Interviewer: A tryptophan on a helix marks this site on the target, an actinomycete NAD(P)-dependent dehydrogenase of the short-subunit alcohol dehydrogenase family.

The target is: MTEQEFAGRVALVTGAASGIGRASALALAAEGASVMVADLNAAGAAETVALIEAAGGLADSVEADVTDERAVAAMVAATVDRFGGLDIAHNNAGASGRSTRITETDLDNWNLIIGANLTSVFLCLREELRIMSAQGSGVIVNTASVSSRTGQATLAAYGAAKHGVSGLTKAAAMEHAGQGIRINAVAPGFTRTPMIEQEMAKNPVWATSALDAIPLGRGARPQEIADVVVWLCSRRSSFVVGQTIYSDGGVTVGRKVRAPQ

The starting nanobody, numbered sequentially rather than by an antibody scheme, is: ELQLVESGGGLVQAGGSLTVSCAASGDTDLINVMGWSRQAPGKERELVAEIARSGLTHYADTVKGRFTISRDNAKNTLYLQMNSLKPEDTAMYYCAAHLEGSWETGDQHWGQGTQVTVSG

The two are predicted to dock like this:
Amino acid sequence: MTEQEFAGRVALVTGAASGIGRASALALAAEGASVMVADLNAAGAAETVALIEAAGGLADSVEADVTDERAVAAMVAATVDRFGGLDIAHNNAGASGRSTRITETDLDNWNLIIGANLTSVFLCLREELRIMSAQGSGVIVNTASVSSRTGQATLAAYGAAKHGVSGLTKAAAMEHAGQGIRINAVAPGFTRTPMIEQEMAKNPVWATSALDAIPLGRGARPQEIADVVVWLCSRRSSFVVGQTIYSDGGVTVGRKVRAPQ
Amino acid sequence: ELQLVESGGGLVQAGGSLTVSCAASGDTDLINVMGWSRQAPGKERELVAEIARSGLTHYADTVKGRFTISRDNAKNTLYLQMNSLKPEDTAMYYCAAHLEGSWETGDQHWGQGTQVTVSG
């Protein structure tokens, strides 16, 4: 605990039981933040807390379904009650759903994906900004996706939700910039979470196909996405407002240059 | 919605040959990668072979040199030609597909399977 960008700061991270959210919680705690680890998976959230504590950090967990308005209000209240405020929020929880053509996507699946990925971000922002506005300070990072600016076949509901997260980030940022609050999004590309690593090992040709689109030629480690979150929360991004930062290995920038077959 | 239906399973003697097939219907123009997996009684499902739209293939070590995967894009049909069959090849054989966009999620579509039994 020597470099302490967030010493004395309180952070809330949703979807923090695994993957990018876990990496974000760990990275914020490593910089001195007290971290509330929020997830629907209580056991996974407890594991993230244990990892933070083993590294000498301070954390606690809360079980929360971010699609539930009352659960979100309780989650934010618990964070303030446990740690005395809320300085940083990473709204990362979401769900991917099934890959289906738009004409085969029923309304229940549409509503599930919109709820988990877009409505949940709104619910979190509303509660977090009530606290941060009263404090006159705060930083929020929403997890978007490369699907926030690309159209991917079979991902219509997910793509709509993630485009909406970018739009919501812009609107919230404009309303709150004058209050000492910065709001941005990180848009991950192909990220090698433990679940995706297992899928890659079981499906080598699929893994090769997925990586082929990425100019860097590899997926991101969850820690590489967390590094962008930490930067967006730090004073080194103090002039970055309402932006969606694409951490995607170049996949959304243009066409990858390919070696001859 | 994408549907995968396997056929061609059956009983065959050791050393023999068999071809199983998988007919795809629905969102077939969106298929990126197809493959065969198998599950023997009491064992976990394991990959047998995969083929990308580009023609890139992969085979499990246990079947390499004996099995050939192919796809007929005009018929939306995946094949597995199995030669020099052994009793340990006995399993339920499943067709699977990844659609475009699956790299975000890992989502995979499965058929119901076709039984291959190798005697002797």
């Amino acid at each position: 605990m020597t470099e302490q960008e967030f010493a004395g700061r309180v952070a809330l991270v949703t979807g923090a039981a695994s993957g990018i959210g876990r990496a974000s919680a760990l990275a914020l705690a490593a910089e001195g933040a007290s971290v509330m680890v929020a997830d629907l998976n209580a056991a996974g959230a407890a594991e993230t807390v244990a990892l933070i504590e083993a590294a000498g950090g301070l954390a606690d967990s809360v079980e929360a379904d971010v699609t539930d308005e009352r659960a979100v209000a309780a989650m934010v209240a618990a964070t303030v009650d446990r740690f005395g405020g809320l300085d940083i929020a990473h709204n990362n929880a979401g769900a991917s759903g099934r890959s289906t053509r738009i004409t085969e996507t029923d309304l229940d699946n549409w509503n599930l994906i919109i709820g988990a990925n877009l409505t949940s971000v709104f619910l979190c922002l509303r509660e977090e900004l009530r606290i941060m506005s009263a404090q006159g300070s705060g930083v929020i990072v929403n997890t978007a996706s490369v699907s926030s600016r690309t159209g991917q076949a079979t991902l219509a509901a997910y793509g709509a939700a993630k485009h909406g997260v970018s739009g919501l980030t812009k609107a919230a940022a404009m309303e709150h910039a004058g209050q000492g609050i910065r709001i941005n999004a990180v848009a991950p590309g192909f990220t090698r979470t433990p679940m995706i690593e297992q899928e890659m090992a079981k499906n080598p040709v699929w893994a090769t196909s997925a990586l082929d689109a990425i100019p860097l030629g590899r997926g991101a480690r969850p820690q590489e996405i967390a590094d962008v979150v930490v930067w967006l929360c730090s004073r080194r991004s103090s002039f970055v407002v309402g932006q969606t930062i694409y951490s995607d290995g170049g996949v959304t920038v243009g066409r990858k240059v390919r070696a001859p077959q | 919605e994408l549907q995968l239906v396997e056929s061609g399973g059956g009983l065959v003697q050791a050393g023999g040959s068999l071809t199983v097939s998988c007919a795809a219907s629905g969102d077939t123009d969106l298929i990126n990668v197809m493959g065969w997996s198998r599950q023997a009684p009491g064992k976990e499902r394991e990959l047998v072979a995969e083929i990308a739209r580009s023609g890139l293939t992969h085979y499990a070590d246990t079947v390499k040199g004996r099995f050939t995967i192919s796809r007929d894009n005009a018929k939306n049909t995946l094949y597995l030609q199995m030669n020099s069959l052994k009793p340990e090849d006995t399993a339920m054989y499943y067709c699977a597909a990844h659609l475009e966009g699956s790299w975000e999620t890992g989502d995979q579509h499965w058929g119901q399977g076709t039984q291959v039994t190798v005697s002797g």

How do they meet?

Designer: All structures and binding outcomes here are computed predictions, not laboratory measurements. The binder's CDR3 loop reaches that tryptophan, W206, while CDR2 lies against target V205 and CDR1 meets target R101.

Interviewer: Round one makes E100→N and Q108→H in CDR3. Briefly, how does predicted binding change?

Designer: Predicted binding erodes sharply. Binder position 100 keeps its backbone hydrogen bond to target T154, and 108 still bonds to target N203, so the contacts don't explain the drop.

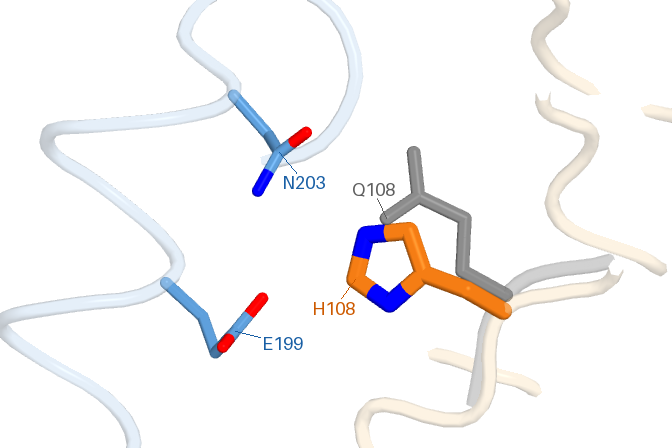
Q108→H near target E199 and N203, with the old side chain gray, the new one orange and target residues blue. The close-ups each come from a single predicted structure, whose polar contacts are dashed; a bond that most other predictions lack is treated as absent in the text.

Interviewer: Is weaker binding predicted with W103→F and G106→P in CDR3?

Designer: No, better binding is predicted, and this becomes the running best. The smaller ring at 103 trades target V146, F190 and a Q152 hydrogen bond for W206 and S209, keeping A210. Proline rests against target I196 and W206, which glycine only grazes. It may also stiffen the loop, but either edit could be responsible.

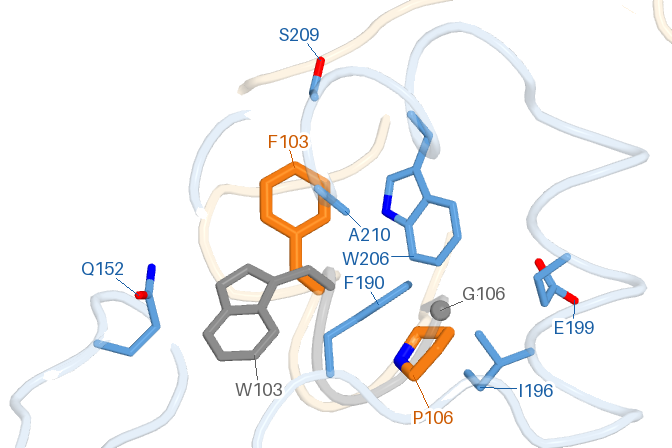
W103→F and G106→P among target F190, I196, W206, S209 and A210.

Interviewer: Do D29→L in CDR1 and T57→Y in CDR2 improve recognition?

Designer: No, predicted recognition worsens greatly. Leucine cannot keep the aspartate's salt bridge to target R101, and binder G101 loses its backbone hydrogen bond to target T154. Position 57 only brushes target V205 either way.

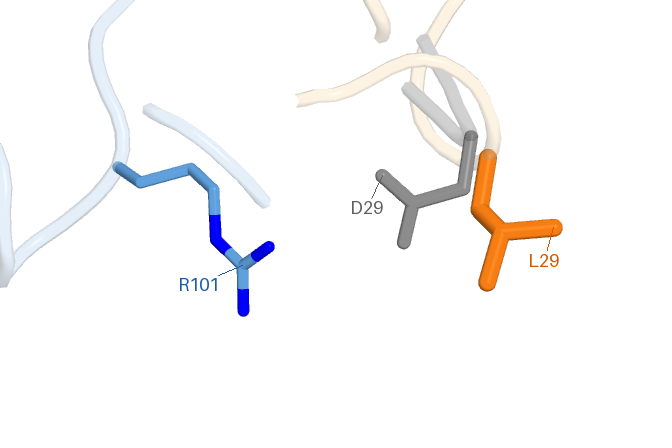
D29→L beside target R101.

Interviewer: What do F103→P and Q108→K in CDR3 do to binding?

Designer: They are predicted to erode it severely. Proline removes the ring lying against target W206, S209 and A210, and lysine replaces a hydrogen-bond partner of target N203. The variant cannot be placed reliably, so its contacts are unknown.

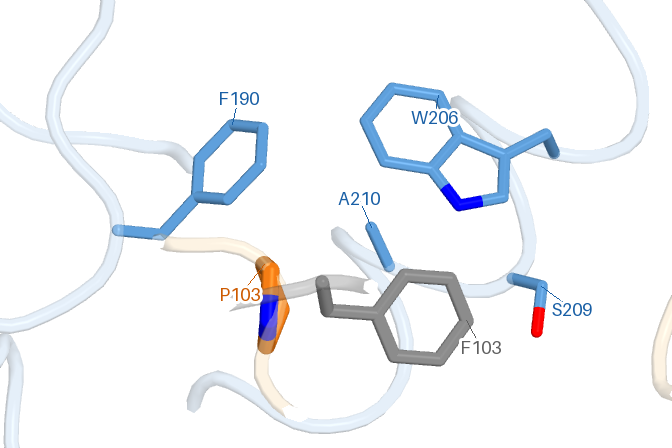
F103→P near target F190, W206, S209 and A210.

Interviewer: Is the variant with E50→A in CDR2 and H98→T in CDR3 expected to bind less well than the running best?

Designer: Yes, weaker binding is predicted. Alanine gives up contact with target N203 and a hydrogen bond to the V205 backbone. Threonine keeps target W206 but exchanges N203 for V205. The binder shifts, losing its CDR2 contacts with target P204 and T208.

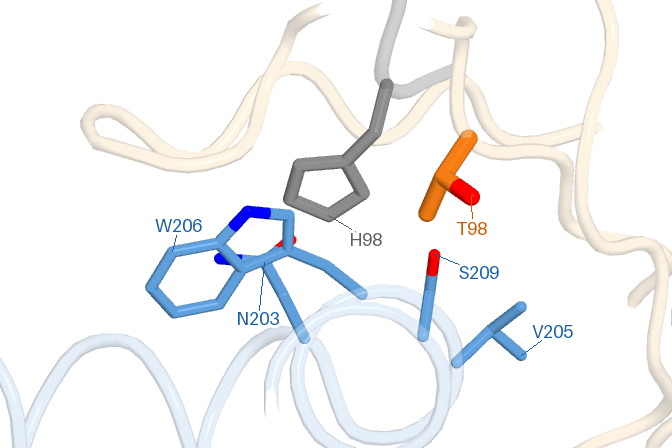
H98→T near target N203, V205, W206 and S209.

Interviewer: Does pairing D29→N in CDR1 with H98→F confer better recognition?

Designer: No, modelled recognition is about the same, so neither edit is kept. Phenylalanine covers target N203 and W206 as histidine does. Asparagine drops the salt bridge to target R101, suggesting that this bridge is dispensable or its loss is offset.

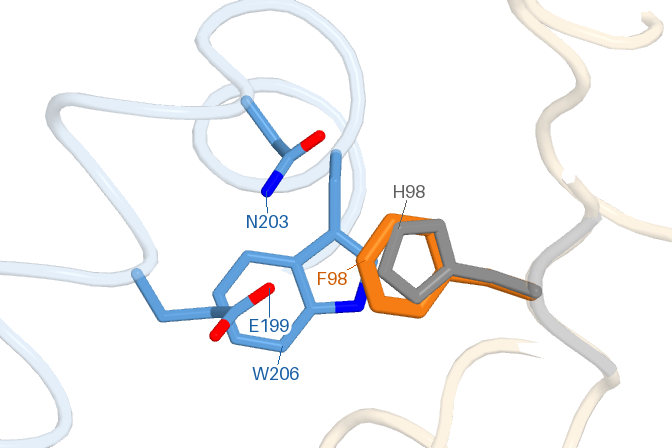
H98→F near target E199, N203 and W206.

Interviewer: Explain how L30→Y in CDR1 and E50→I in CDR2 change binding.

Designer: Computed binding falls steeply. In the running best, the leucine touches target R101 and T154, and the glutamate bonds to the target's V205 backbone, which an isoleucine side chain cannot do. No dependable arrangement emerges for the variant, leaving the cause uncertain.

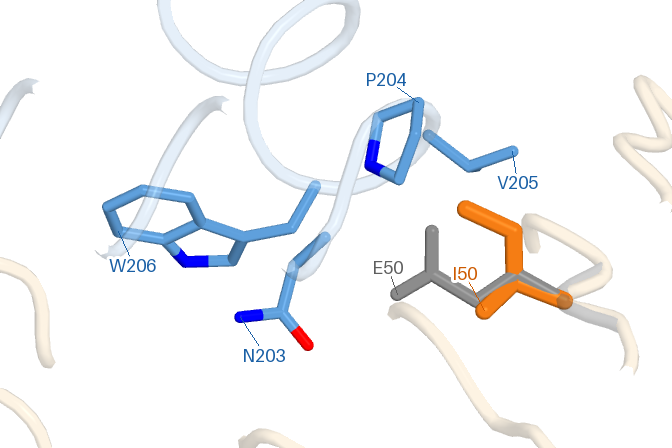
E50→I, laid onto the earlier design's pose, near target N203, P204, V205 and W206.

Interviewer: Are H98→Y and Q108→K in CDR3 expected to weaken binding?

Designer: No, stronger binding is expected, and both carry forward. Tyrosine preserves the packing against target N203 and W206 and adds hydrogen bonds to E199 and N203. Lysine retains the bond to target N203. A ring with a polar tip plausibly suits this mixed surface, though the lysine may contribute too.

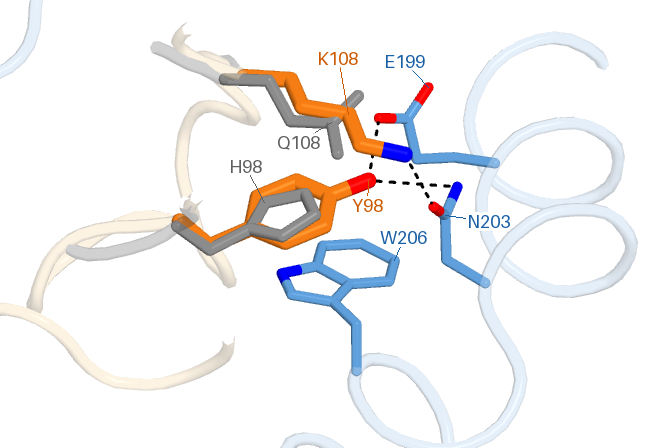
H98→Y and Q108→K beside target E199, N203 and W206.

Interviewer: Does N32→V in CDR1 improve recognition?

Designer: Yes, predicted recognition improves, and valine joins the running best. The asparagine only skims target S209, and valine has no lasting target contact, so direct contacts don't explain the gain. It may help shape the loop.

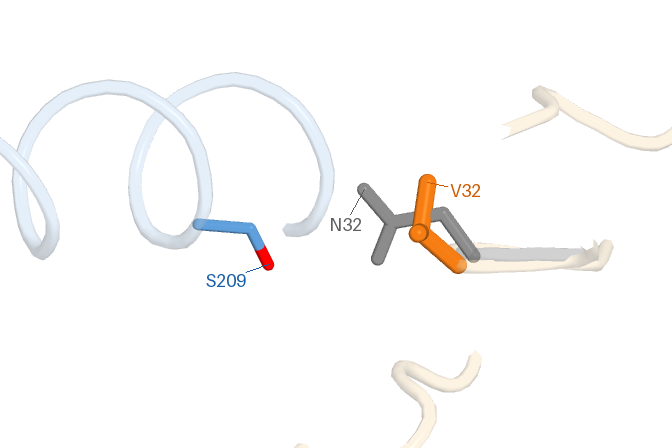
N32→V near target S209.

Interviewer: How do Y98→I and H109→A in CDR3 affect binding?

Designer: They greatly erode predicted binding. Isoleucine still touches target N203 and W206 but lacks tyrosine's hydrogen bonds, while alanine loses those to target R98 and the S99 backbone. The binder shifts, perhaps because two polar anchors go at once.

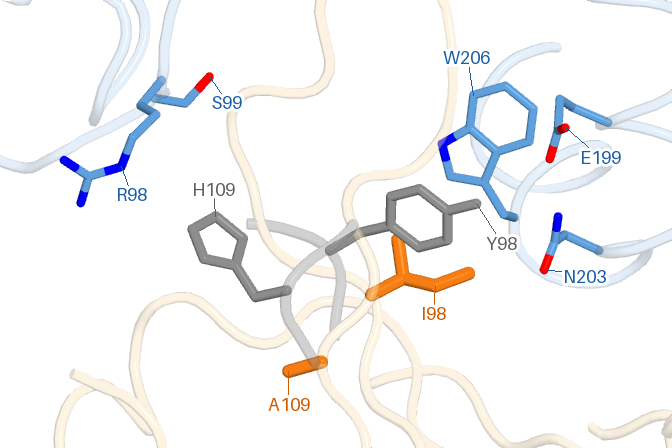
Y98→I and H109→A with target R98, S99, E199, N203 and W206.

Interviewer: Would poorer binding be expected from F103→P with D107→S in CDR3?

Designer: Yes, far poorer binding is expected. Proline meets target F190 instead of W206, S209 and A210. Serine forfeits the aspartate's salt bridge to target R98 and hydrogen bond to the S99 backbone. Either loss could matter.

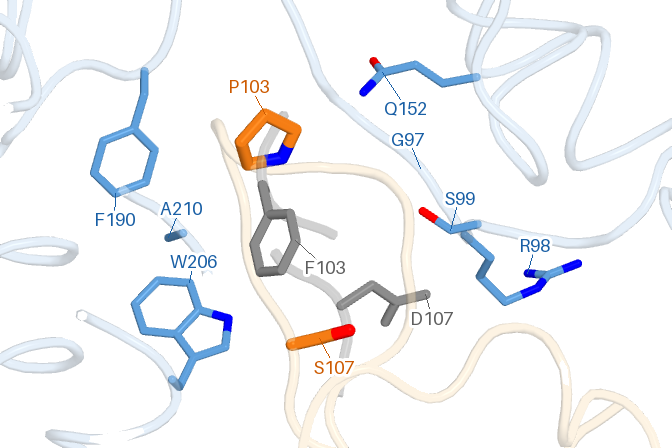
F103→P and D107→S with target R98, S99, F190, W206 and A210.

Interviewer: Is the target better recognized with G101→S and T105→Q in CDR3?

Designer: Yes, modelled recognition improves, making this the running best. Where glycine hardly makes contact, serine hydrogen-bonds to target T154 and leans on L155. Glutamine keeps target Y158 and swaps S96 for L155. Together they may secure this target loop, although binder L99 loses its packing against target S99 and T154.

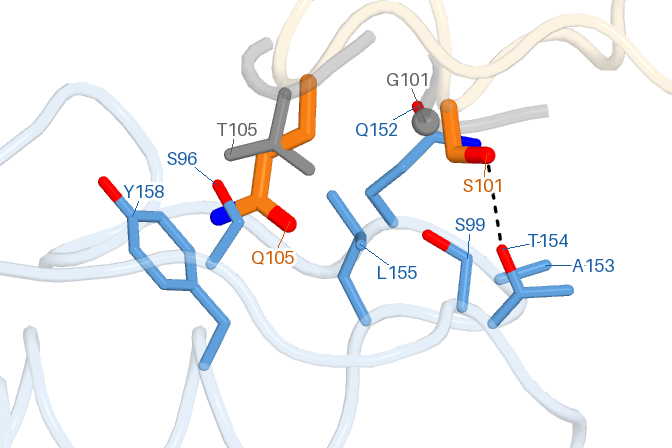
G101→S and T105→Q near target S96, T154, L155 and Y158.

Interviewer: What happens to binding with L99→N and F103→S in CDR3?

Designer: It drops heavily in the prediction. Position 99 has little contact to lose, but serine at 103 abandons target W206, S209 and A210, probably being too small to span them. Binder S101 and S102 also lose their hydrogen bonds to the target.

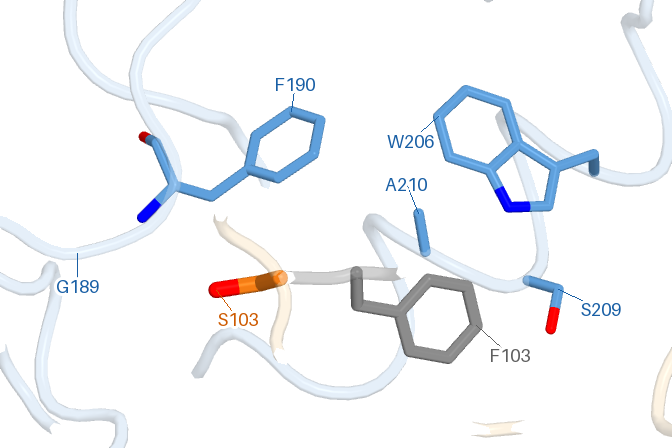
F103→S near target F190, W206, S209 and A210.

Interviewer: Is the variant with L56→I in CDR2 and S102→D in CDR3 expected to bind less well?

Designer: Yes, its predicted binding is much weaker. Leucine lies against target V205 and T208, whereas isoleucine, branching nearer the backbone, scarcely reaches V205. Aspartate loses serine's hydrogen bond to target W206, and its charge may sit poorly beside that ring.

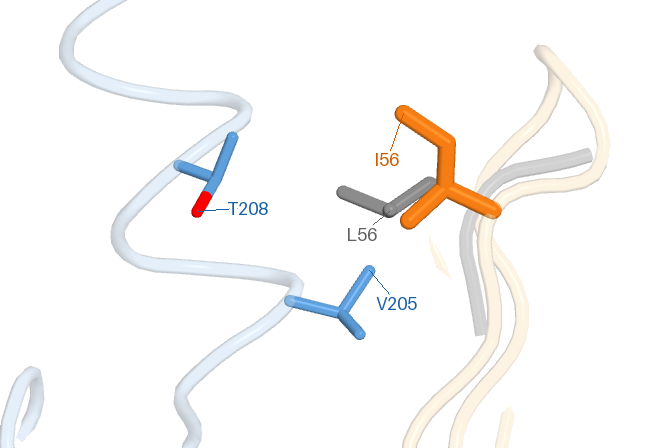
L56→I beside target V205 and T208.

Interviewer: Which design is best overall?

Designer: The one carrying N32→V, H98→Y, G101→S, W103→F, T105→Q, G106→P and Q108→K. It is predicted to bind far better than the start, with a confidently modelled interface.

Its sequence is: ELQLVESGGGLVQAGGSLTVSCAASGDTDLIVVMGWSRQAPGKERELVAEIARSGLTHYADTVKGRFTISRDNAKNTLYLQMNSLKPEDTAMYYCAAYLESSFEQPDKHWGQGTQVTVSG

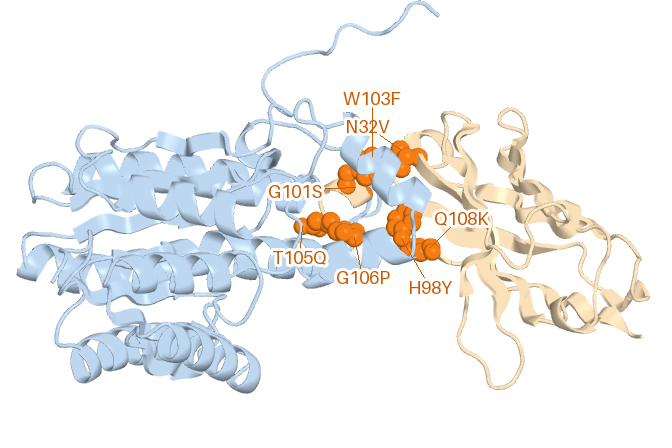
The final complex, with the target pale blue, the binder pale orange and side chains that differ from the start as orange spheres.

Interviewer: What does this target want from a binder?

Designer: The predictions favor surrounding target W206 with aromatic rings at binder 98 and 103, proline at 106 and a small hydrogen-bonding serine at 102. Tyrosine at 98 and lysine at 108 supply polar partners for target N203. Serine at 101 and glutamine at 105 engage the target's T154 to Y158 stretch, while binder E50 and L56 hold target V205. Valine is favored at 32 without steady contact, and it is the only edit tested alone.

Because the rest come in pairs, the warnings are tentative. The predictions disfavor proline or serine at 103, aspartate at 102, nonaromatic residues at 98, and stripping the polar side chain from 50.